Scientist: What is the target?

Colleague: A DUF2845 domain-containing protein from Xanthomonadales, possibly just one domain of it. The site is a patch of strands and loops beside a helix, and the binder is a nanobody.

Scientist: Here is the target sequence: MIRILPILLLTSLAMTANAQDPAAADTFEREALKALKAAHAAKKSVVIHIGGQTVAGGIKAIGPDSIIISNREHATIIVRRERIDAIEAD

And the starting nanobody: QVQLVESGGGLVQAGGSLRLSCAASGITSSFFEMAWYRQDPGKQRALVARIIGKTSTKYDDSVKGRFTISRDNAKNTVHLQMNSLKPEDTAVYYCNAFDYVTKKDYWGQGTQVTVSS

The two are predicted to dock like this:
């Protein structure tokens, strides 16, 4: 009778063990969020690159998986954070 | 209070170049789109070029490849490099700033550009 219990105890699905560290994401995601928060707090415009397109304007909100941008043409532009290729922020 | 002051207009021969500059003061944030508009007698102002940040630009089709808008955020200035000028480019050119938060436009006094054939 063989017990395989130790492997199941790898509730190392506790990959969540570092869930309290938002910087556990890759460098881009961490630095991008930092830049977006800084631009939002400073009321600065950003230019977001997505698939060869650009979206520019002021940040209205930063959500867990999206940001909301406003410009002259559109009051609301919703951008998925995971789809961002690059951010220009001053 | 926001103030915009244009410079660099004047008379130039067709095929020549001019560089317009706009000095902005009273801007306390960079939530402003900067632009150049033109106005012909009896018409509404029309967009020539606009810039958001340093790289997000839009041009009227008639000036693409000839005009370049640029911005120096450290100096709160915007420029319009106008190359290969044509008599049809003759107009009063206005600097514009648009605040994304308040949706308010600010305008300069305008500068005359005259292109002789």
């Amino acid at each position: 009778m063989i017990r395989i219990l130790p492997i199941l105890l790898l509730t190392s699905l506790a990959m969540t063990a570092n869930a309290q560290d938002p910087a556990a994401a890759d460098t881009f995601e961490r630095e991008a969020l930092k830049a977006l928060k800084a631009a939002h707090a400073a009321k600065k415009s950003v230019v977001i690159h997505i698939g060869g397109q650009t979206v520019a304007g002021g940040i209205k909100a930063i959500g867990p998986d999206s940001i909301i941008i406003s410009n002259r043409e559109h009051a609301t532009i919703i951008v998925r954070r995971e789809r961002i290729d690059a951010i220009e922020a001053d | 209070q926001v103030q915009l002051v244009e410079s660099g207009g004047g008379l130039v021969q067709a095929g020549g170049s001019l560089r317009l500059s706009c000095a902005a003061s009273g801007i306390t944030s960079s939530f402003f789109e900067m632009a150049w508009y033109r106005q012909d007698p009896g018409k509404q102002r029309a967009l020539v070029a606009r810039i958001i940040g340093k790289t997000s630009t839009k041009y009227d089709d008639s000036v693409k490849g000839r005009f370049t808008i640029s911005r120096d955020n450290a100096k709160n200035t915007v420029h319009l490099q106008m190359n290969s000028l044509k008599p049809e480019d003759t107009a009063v050119y206005y600097c514009n700033a648009f605040d994304y938060v308040t949706k308010k436009d600010y305008w300069g006094q305008g500068t005359q550009v005259t292109v002789s054939s």

Colleague: We number each chain sequentially, without an antibody scheme. All the structures and outcomes here are computed rather than measured, so real binding may differ.

Scientist: The first trial is F98V, in CDR3. Would it be a step backward?

Colleague: Yes, predicted binding worsens. The binder's Phe98 lies against target Arg72, and the valine variant has no reliable placement. An aromatic ring probably gives arginine a broad surface that valine cannot supply.

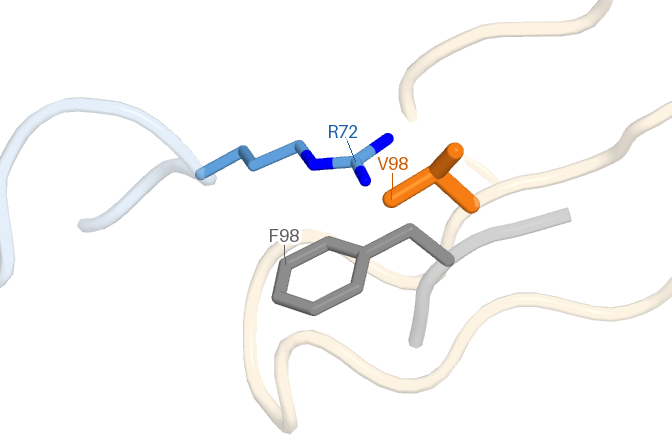
F98V near target Arg72, with the old side chain gray, the new one orange and the target blue. Each close-up shows one of several predicted models, with close polar atoms joined by dashes; the discussion ignores those that don't recur across predictions.

Scientist: Claim: E33Y, in CDR1, binds about as well as the current lead, our starting design. True or false?

Colleague: False; it is predicted to bind worse. The binder's Glu33 forms a salt bridge with target Arg72, despite sitting near the like-charged target Glu73. Tyrosine gives up that charge pairing, which may be why its pose is uncertain.

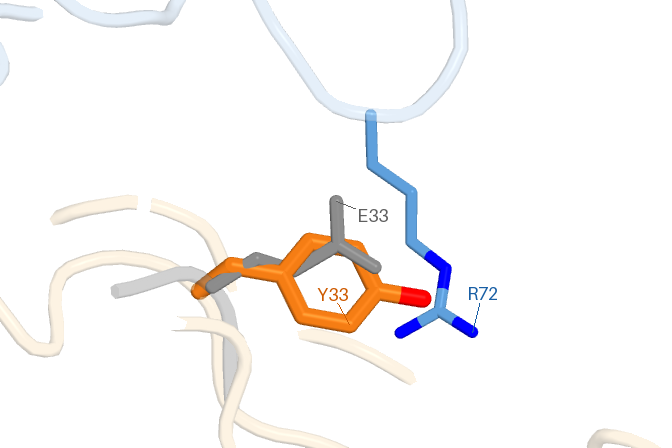
E33Y beside target Arg72.

Scientist: Is F31W/T55H, spanning CDR1 and CDR2, likely to make the binder stickier?

Colleague: No, likely less sticky. The binder's Phe31 rests on target Lys43, Lys44 and Gly58, with a backbone hydrogen bond to Lys43, while its Thr55 hydrogen-bonds to target Glu88. The variant cannot be placed with confidence. Both replacements are bulkier, and either could be responsible.

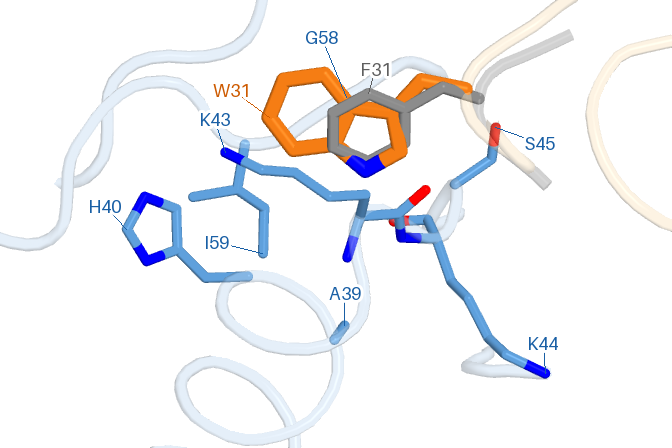
F31W among target residues including Lys43, Lys44 and Gly58.

Scientist: Would swapping the current lead for E33T/F98S, in CDR1 and CDR3, improve our hit?

Colleague: No, a predicted setback, with no dependable pose. Target Arg72 loses both an acidic partner and an aromatic one, and small hydroxyl side chains presumably replace neither. We cannot divide the blame.

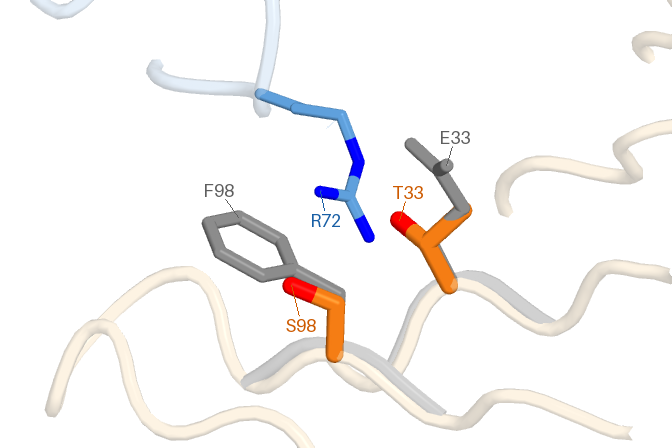
E33T/F98S by target Arg72, with the variant overlaid on the earlier pose.

Scientist: Is binding worse or better with S29V, in CDR1?

Colleague: Worse, by prediction, and the pose is doubtful. The binder's Ser29 only grazes target Ala42 and Lys43, so its contacts do little to explain this.

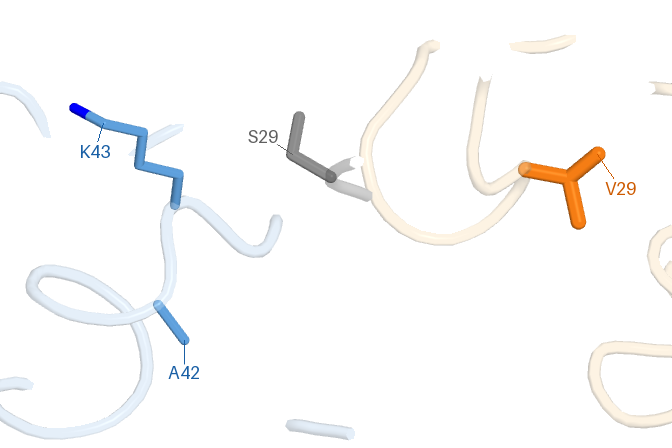
S29V near target Ala42 and Lys43, with the variant overlaid on the earlier pose.

Scientist: Would E33D hurt how the binder sticks?

Colleague: Yes, it's predicted to hurt, leaving no trustworthy pose. Aspartate keeps the charge but is one carbon shorter, which suggests that the salt bridge to target Arg72 needs glutamate's reach too.

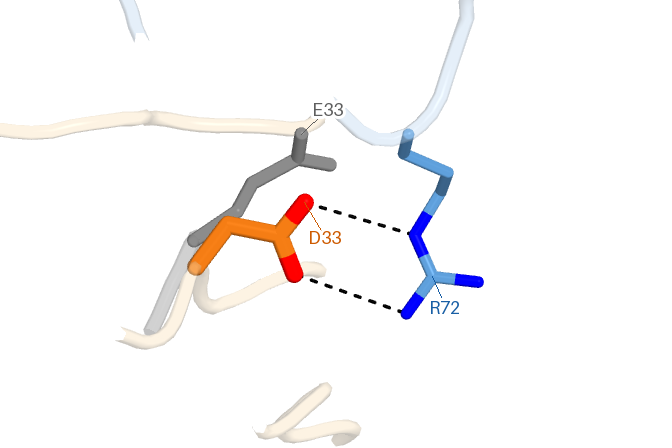
E33D beside target Arg72.

Scientist: Would K103R, in CDR3, be a step backward?

Colleague: No, a predicted step forward, and it becomes the current lead. The binder's Lys103 hydrogen-bonds to target Ser70. Arginine keeps that bond, adds bonds to the backbone of target Asn71 and Arg72, and leans on target Ala75. Its branched tip offers more hydrogen-bond donors, which seems to suit this loop. The binder's Lys54 also picks up contact with target Asp90, and its Tyr100 with target Ser70.

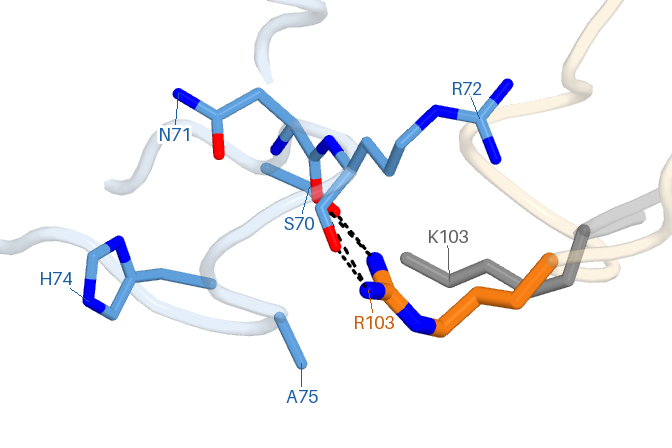
K103R with target Ser70, Asn71, Arg72, His74 and Ala75.

Scientist: Claim: K54S/Y100F, in CDR2 and CDR3, binds about as well as the current lead. True or false?

Colleague: False; it is predicted to bind better, so both mutations carry forward. Where the binder's Lys54 simply rests against target Asp90, serine hydrogen-bonds to it through side chain and backbone. The binder's Phe100 keeps tyrosine's contacts with target Gly57, Ser70 and Asn71, loses Gly58, and gains a backbone hydrogen bond to Ser70. The tyrosine hydroxyl looks dispensable, but neither mutation can take sole credit.

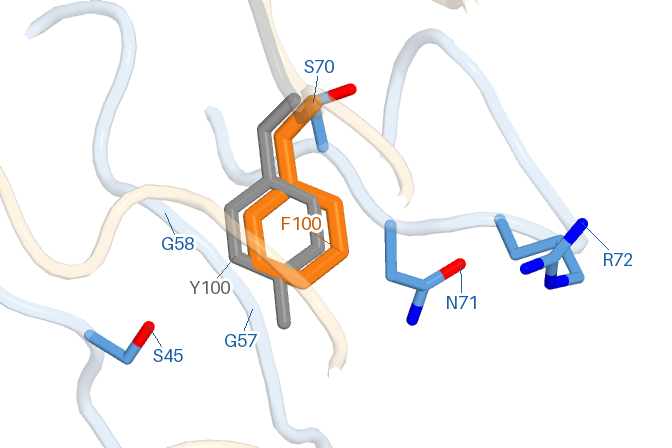
Y100F with target residues including Gly57, Gly58, Ser70 and Asn71.

Scientist: Is T28I, in CDR1, likely to make the binder stickier?

Colleague: No, likely unchanged, so Thr28 stays. Neither side chain keeps steady contact with the target. Elsewhere, the binder's Ser54 loses its backbone bond to target Asp90, and its Phe100 stops resting on target Ser70, at no evident cost.

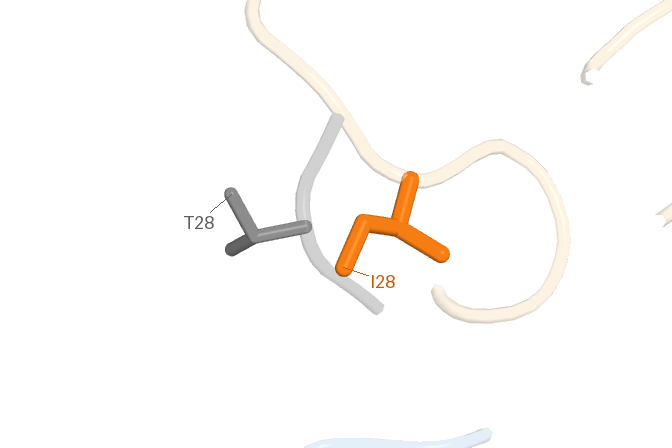
T28I, with the old binder overlaid on the new pose and no target residue close enough to draw.

Scientist: Would swapping the current lead for R103L improve our hit?

Colleague: No, a large predicted setback, with no credible pose. Leucine's side chain cannot make arginine's hydrogen bonds to target Ser70, Asn71 and Arg72. With lysine behind arginine and leucine far behind, this position appears to want a long hydrogen-bond donor.

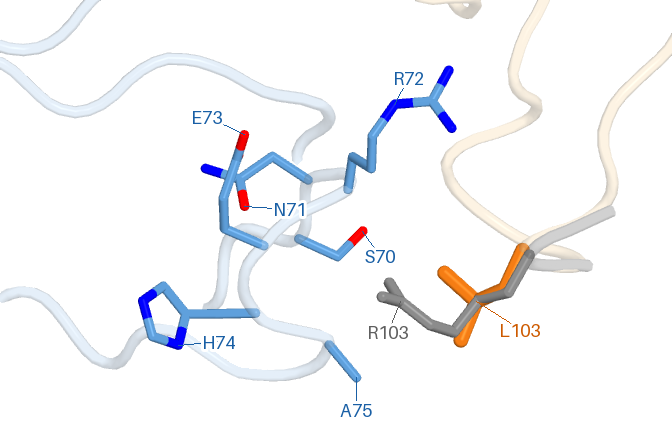
R103L against the target stretch from Ser70 to Ala75.

Scientist: Is binding worse or better with V101D, in CDR3?

Colleague: Better, as modelled, giving a new current lead. The binder's Val101 has no steady target contact, whereas aspartate forms salt bridges with target Lys43 and Lys60. Putting an acid by these lysines plausibly turns an idle position into an anchor. The binder's Ser30 also gains a backbone-to-backbone hydrogen bond with target Ser45.

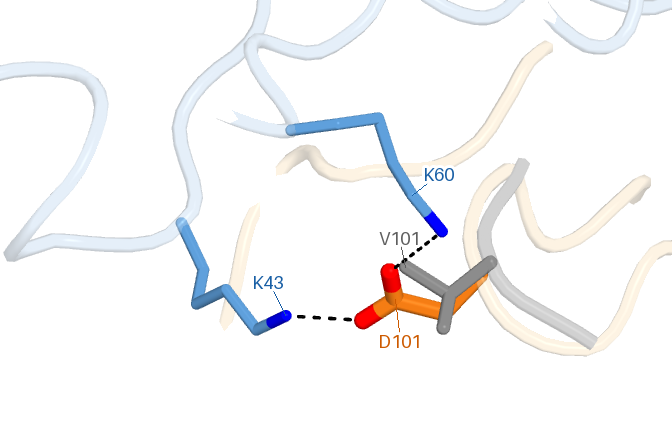
V101D with target Lys43 and Lys60.

Scientist: Would T102S, next door in CDR3, hurt how it sticks?

Colleague: No, likely no real effect, and Thr102 stays. Neither residue engages the target consistently, so the lost methyl group probably matters little.

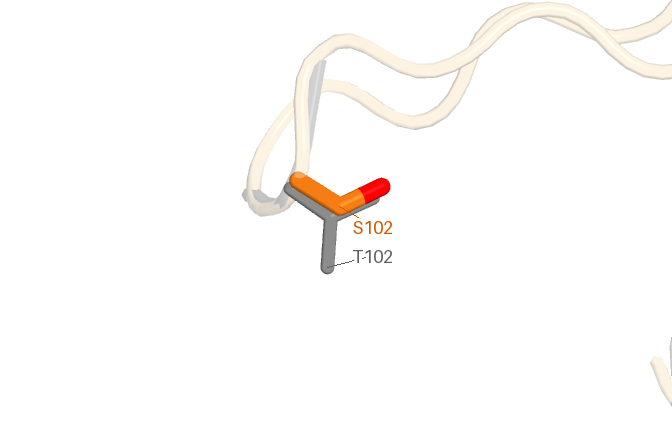
T102S, with no target residue close enough to draw.

Scientist: Would S29V be a step backward on the current lead?

Colleague: Yes, predicted binding worsens. Here the binder's Ser29 touches target Lys43 and hydrogen-bonds to its backbone. Valine makes no lasting contact, and the binder's Phe31 loses its backbone bond to Lys43 and its contact with target Gly58. New contacts, from binder Arg71 to target Asp90 and binder Phe98 to target Asn71, do not compensate. Both valine trials suggest that a small polar residue suits this loop better.

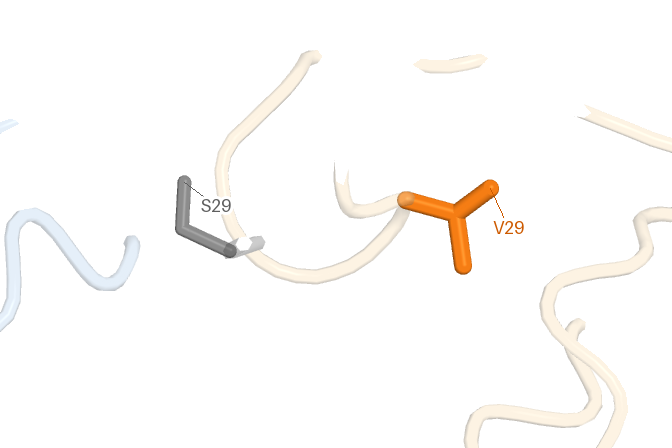
S29V, with the old binder overlaid on the new pose and no target residue close enough to draw.

Scientist: Claim: F31Q/S56T, in CDR1 and CDR2, binds about as well as the current lead. True or false?

Colleague: False; it is predicted to bind far worse. The binder's Phe31 contacts target Lys43, Gly58 and Ile59. Glutamine touches only target Lys43 and Lys44, and the backbone bond to Lys43 disappears. At binder position 56, serine and threonine both merely brush target Val47 and Ala56. The lost ring is the likelier cause, though this trial does not isolate it.

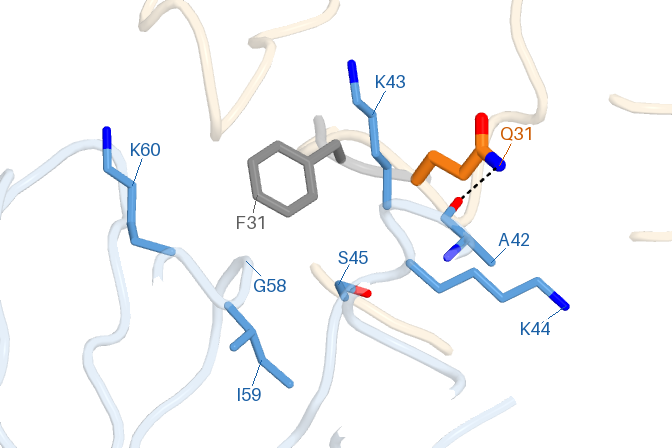
F31Q with target residues including Lys43, Lys44, Gly58 and Ile59.

Scientist: Is G53S, in CDR2, likely to make the binder stickier?

Colleague: No, likely unchanged, so Gly53 stays. Glycine skims target Ser45 and Asp90, and serine adds only a faint touch on target Val47. The binder's Ser30 loses backbone hydrogen bonds to Ser45, without an apparent penalty.

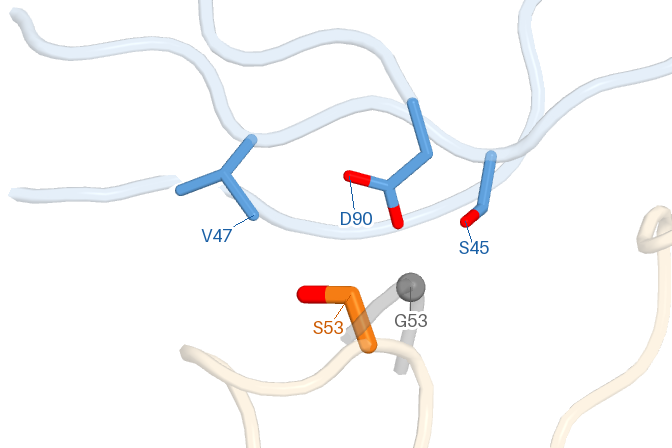
G53S near target Ser45, Val47 and Asp90.

Scientist: Would swapping the current lead for S54Q improve our hit?

Colleague: No, it's predicted to be a lateral change, and Ser54 stays. Glutamine trades serine's hydrogen bond to target Asp90 for a glancing contact, and the binder's Asp101 loses its salt bridge to target Lys60. Neither interaction therefore seems essential.

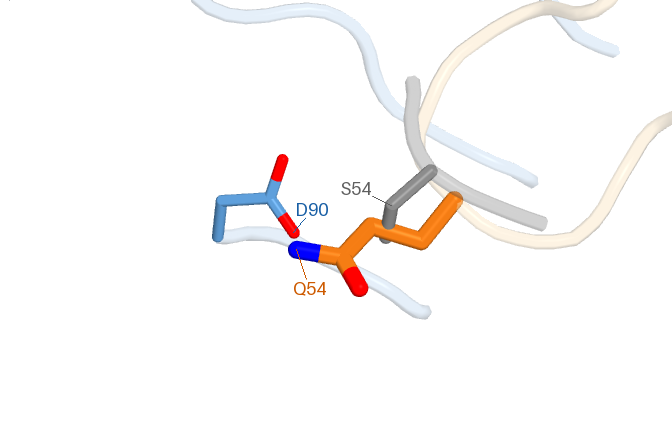
S54Q beside target Asp90.

Scientist: Is binding worse or better with F100N/D101V, both in CDR3?

Colleague: Worse, by prediction. The binder's Asn100 keeps most of phenylalanine's contacts, losing target Gly58 and adding a hydrogen bond to target Ser45. Its Val101 touches Gly58 but gives up the salt bridges to target Lys43 and Lys60. The binder's Ser29 and Ser30 also lose contacts, while its Glu33 and Tyr37 gain hydrogen bonds to target Arg72 and its Lys58 pairs with target Glu73. Losing the acid fits the V101D result, but asparagine may contribute too.

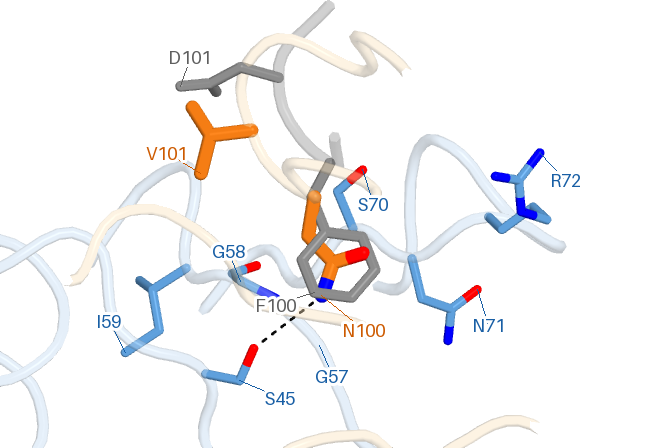
F100N/D101V with target residues including Ser45, Gly57, Gly58, Ser70 and Asn71.

Scientist: Would E33P/D105S, in CDR1 and CDR3, hurt how it sticks?

Colleague: Yes, it's predicted to hurt badly, with no convincing pose. The binder's Glu33 and Asp105 both form salt bridges with target Arg72, and neither replacement carries a charge. Proline may also distort the backbone, so the causes cannot be separated.

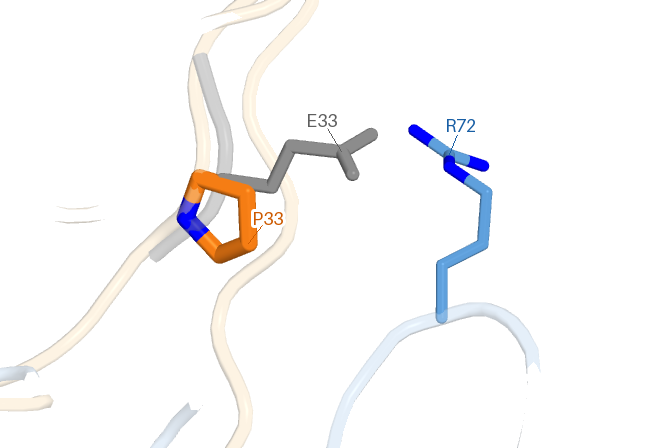
E33P/D105S by target Arg72, with the variant overlaid on the earlier pose.

Scientist: Which design comes out best overall?

Colleague: The one carrying K54S/Y100F/V101D/K103R. It is predicted to bind far better than the start, with a confidently modelled interface.

Its sequence is: QVQLVESGGGLVQAGGSLRLSCAASGITSSFFEMAWYRQDPGKQRALVARIIGSTSTKYDDSVKGRFTISRDNAKNTVHLQMNSLKPEDTAVYYCNAFDFDTRKDYWGQGTQVTVSS

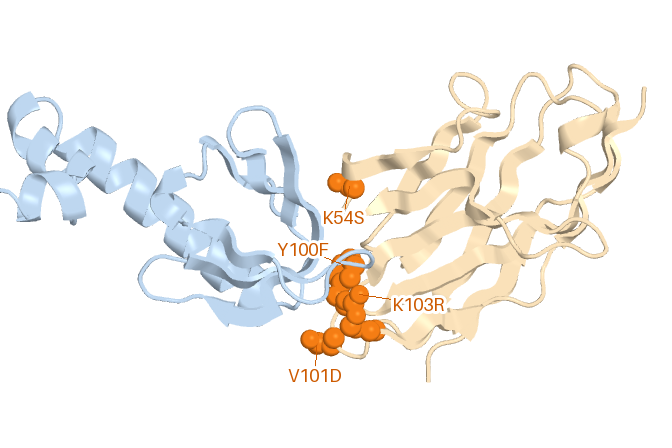
The final complex, with the target pale blue, the binder pale orange and the side chains that differ from the start as orange spheres.

Scientist: So what does this target want from a binder?

Colleague: The predictions favor surrounding target Arg72 with the binder's acidic Glu33 and Asp105, aromatic Phe98 and hydrogen-bonding Asn96. They favor arginine at binder position 103 for the target's Ser70 to Arg72 stretch, and an acid at 101 near target Lys43 and Lys60. They also favor keeping the binder's small, polar Ser29 and its Phe31 by target Lys43, and its Phe100 over target Gly57 and Gly58, though the evidence for those two rings comes from paired mutations.

Binder positions 28, 53, 54 and 102 tolerate the replacements tried, without a predicted gain. The changes to avoid are shortening or neutralizing Glu33, shrinking Phe98, and putting valine at 29 or leucine at 103.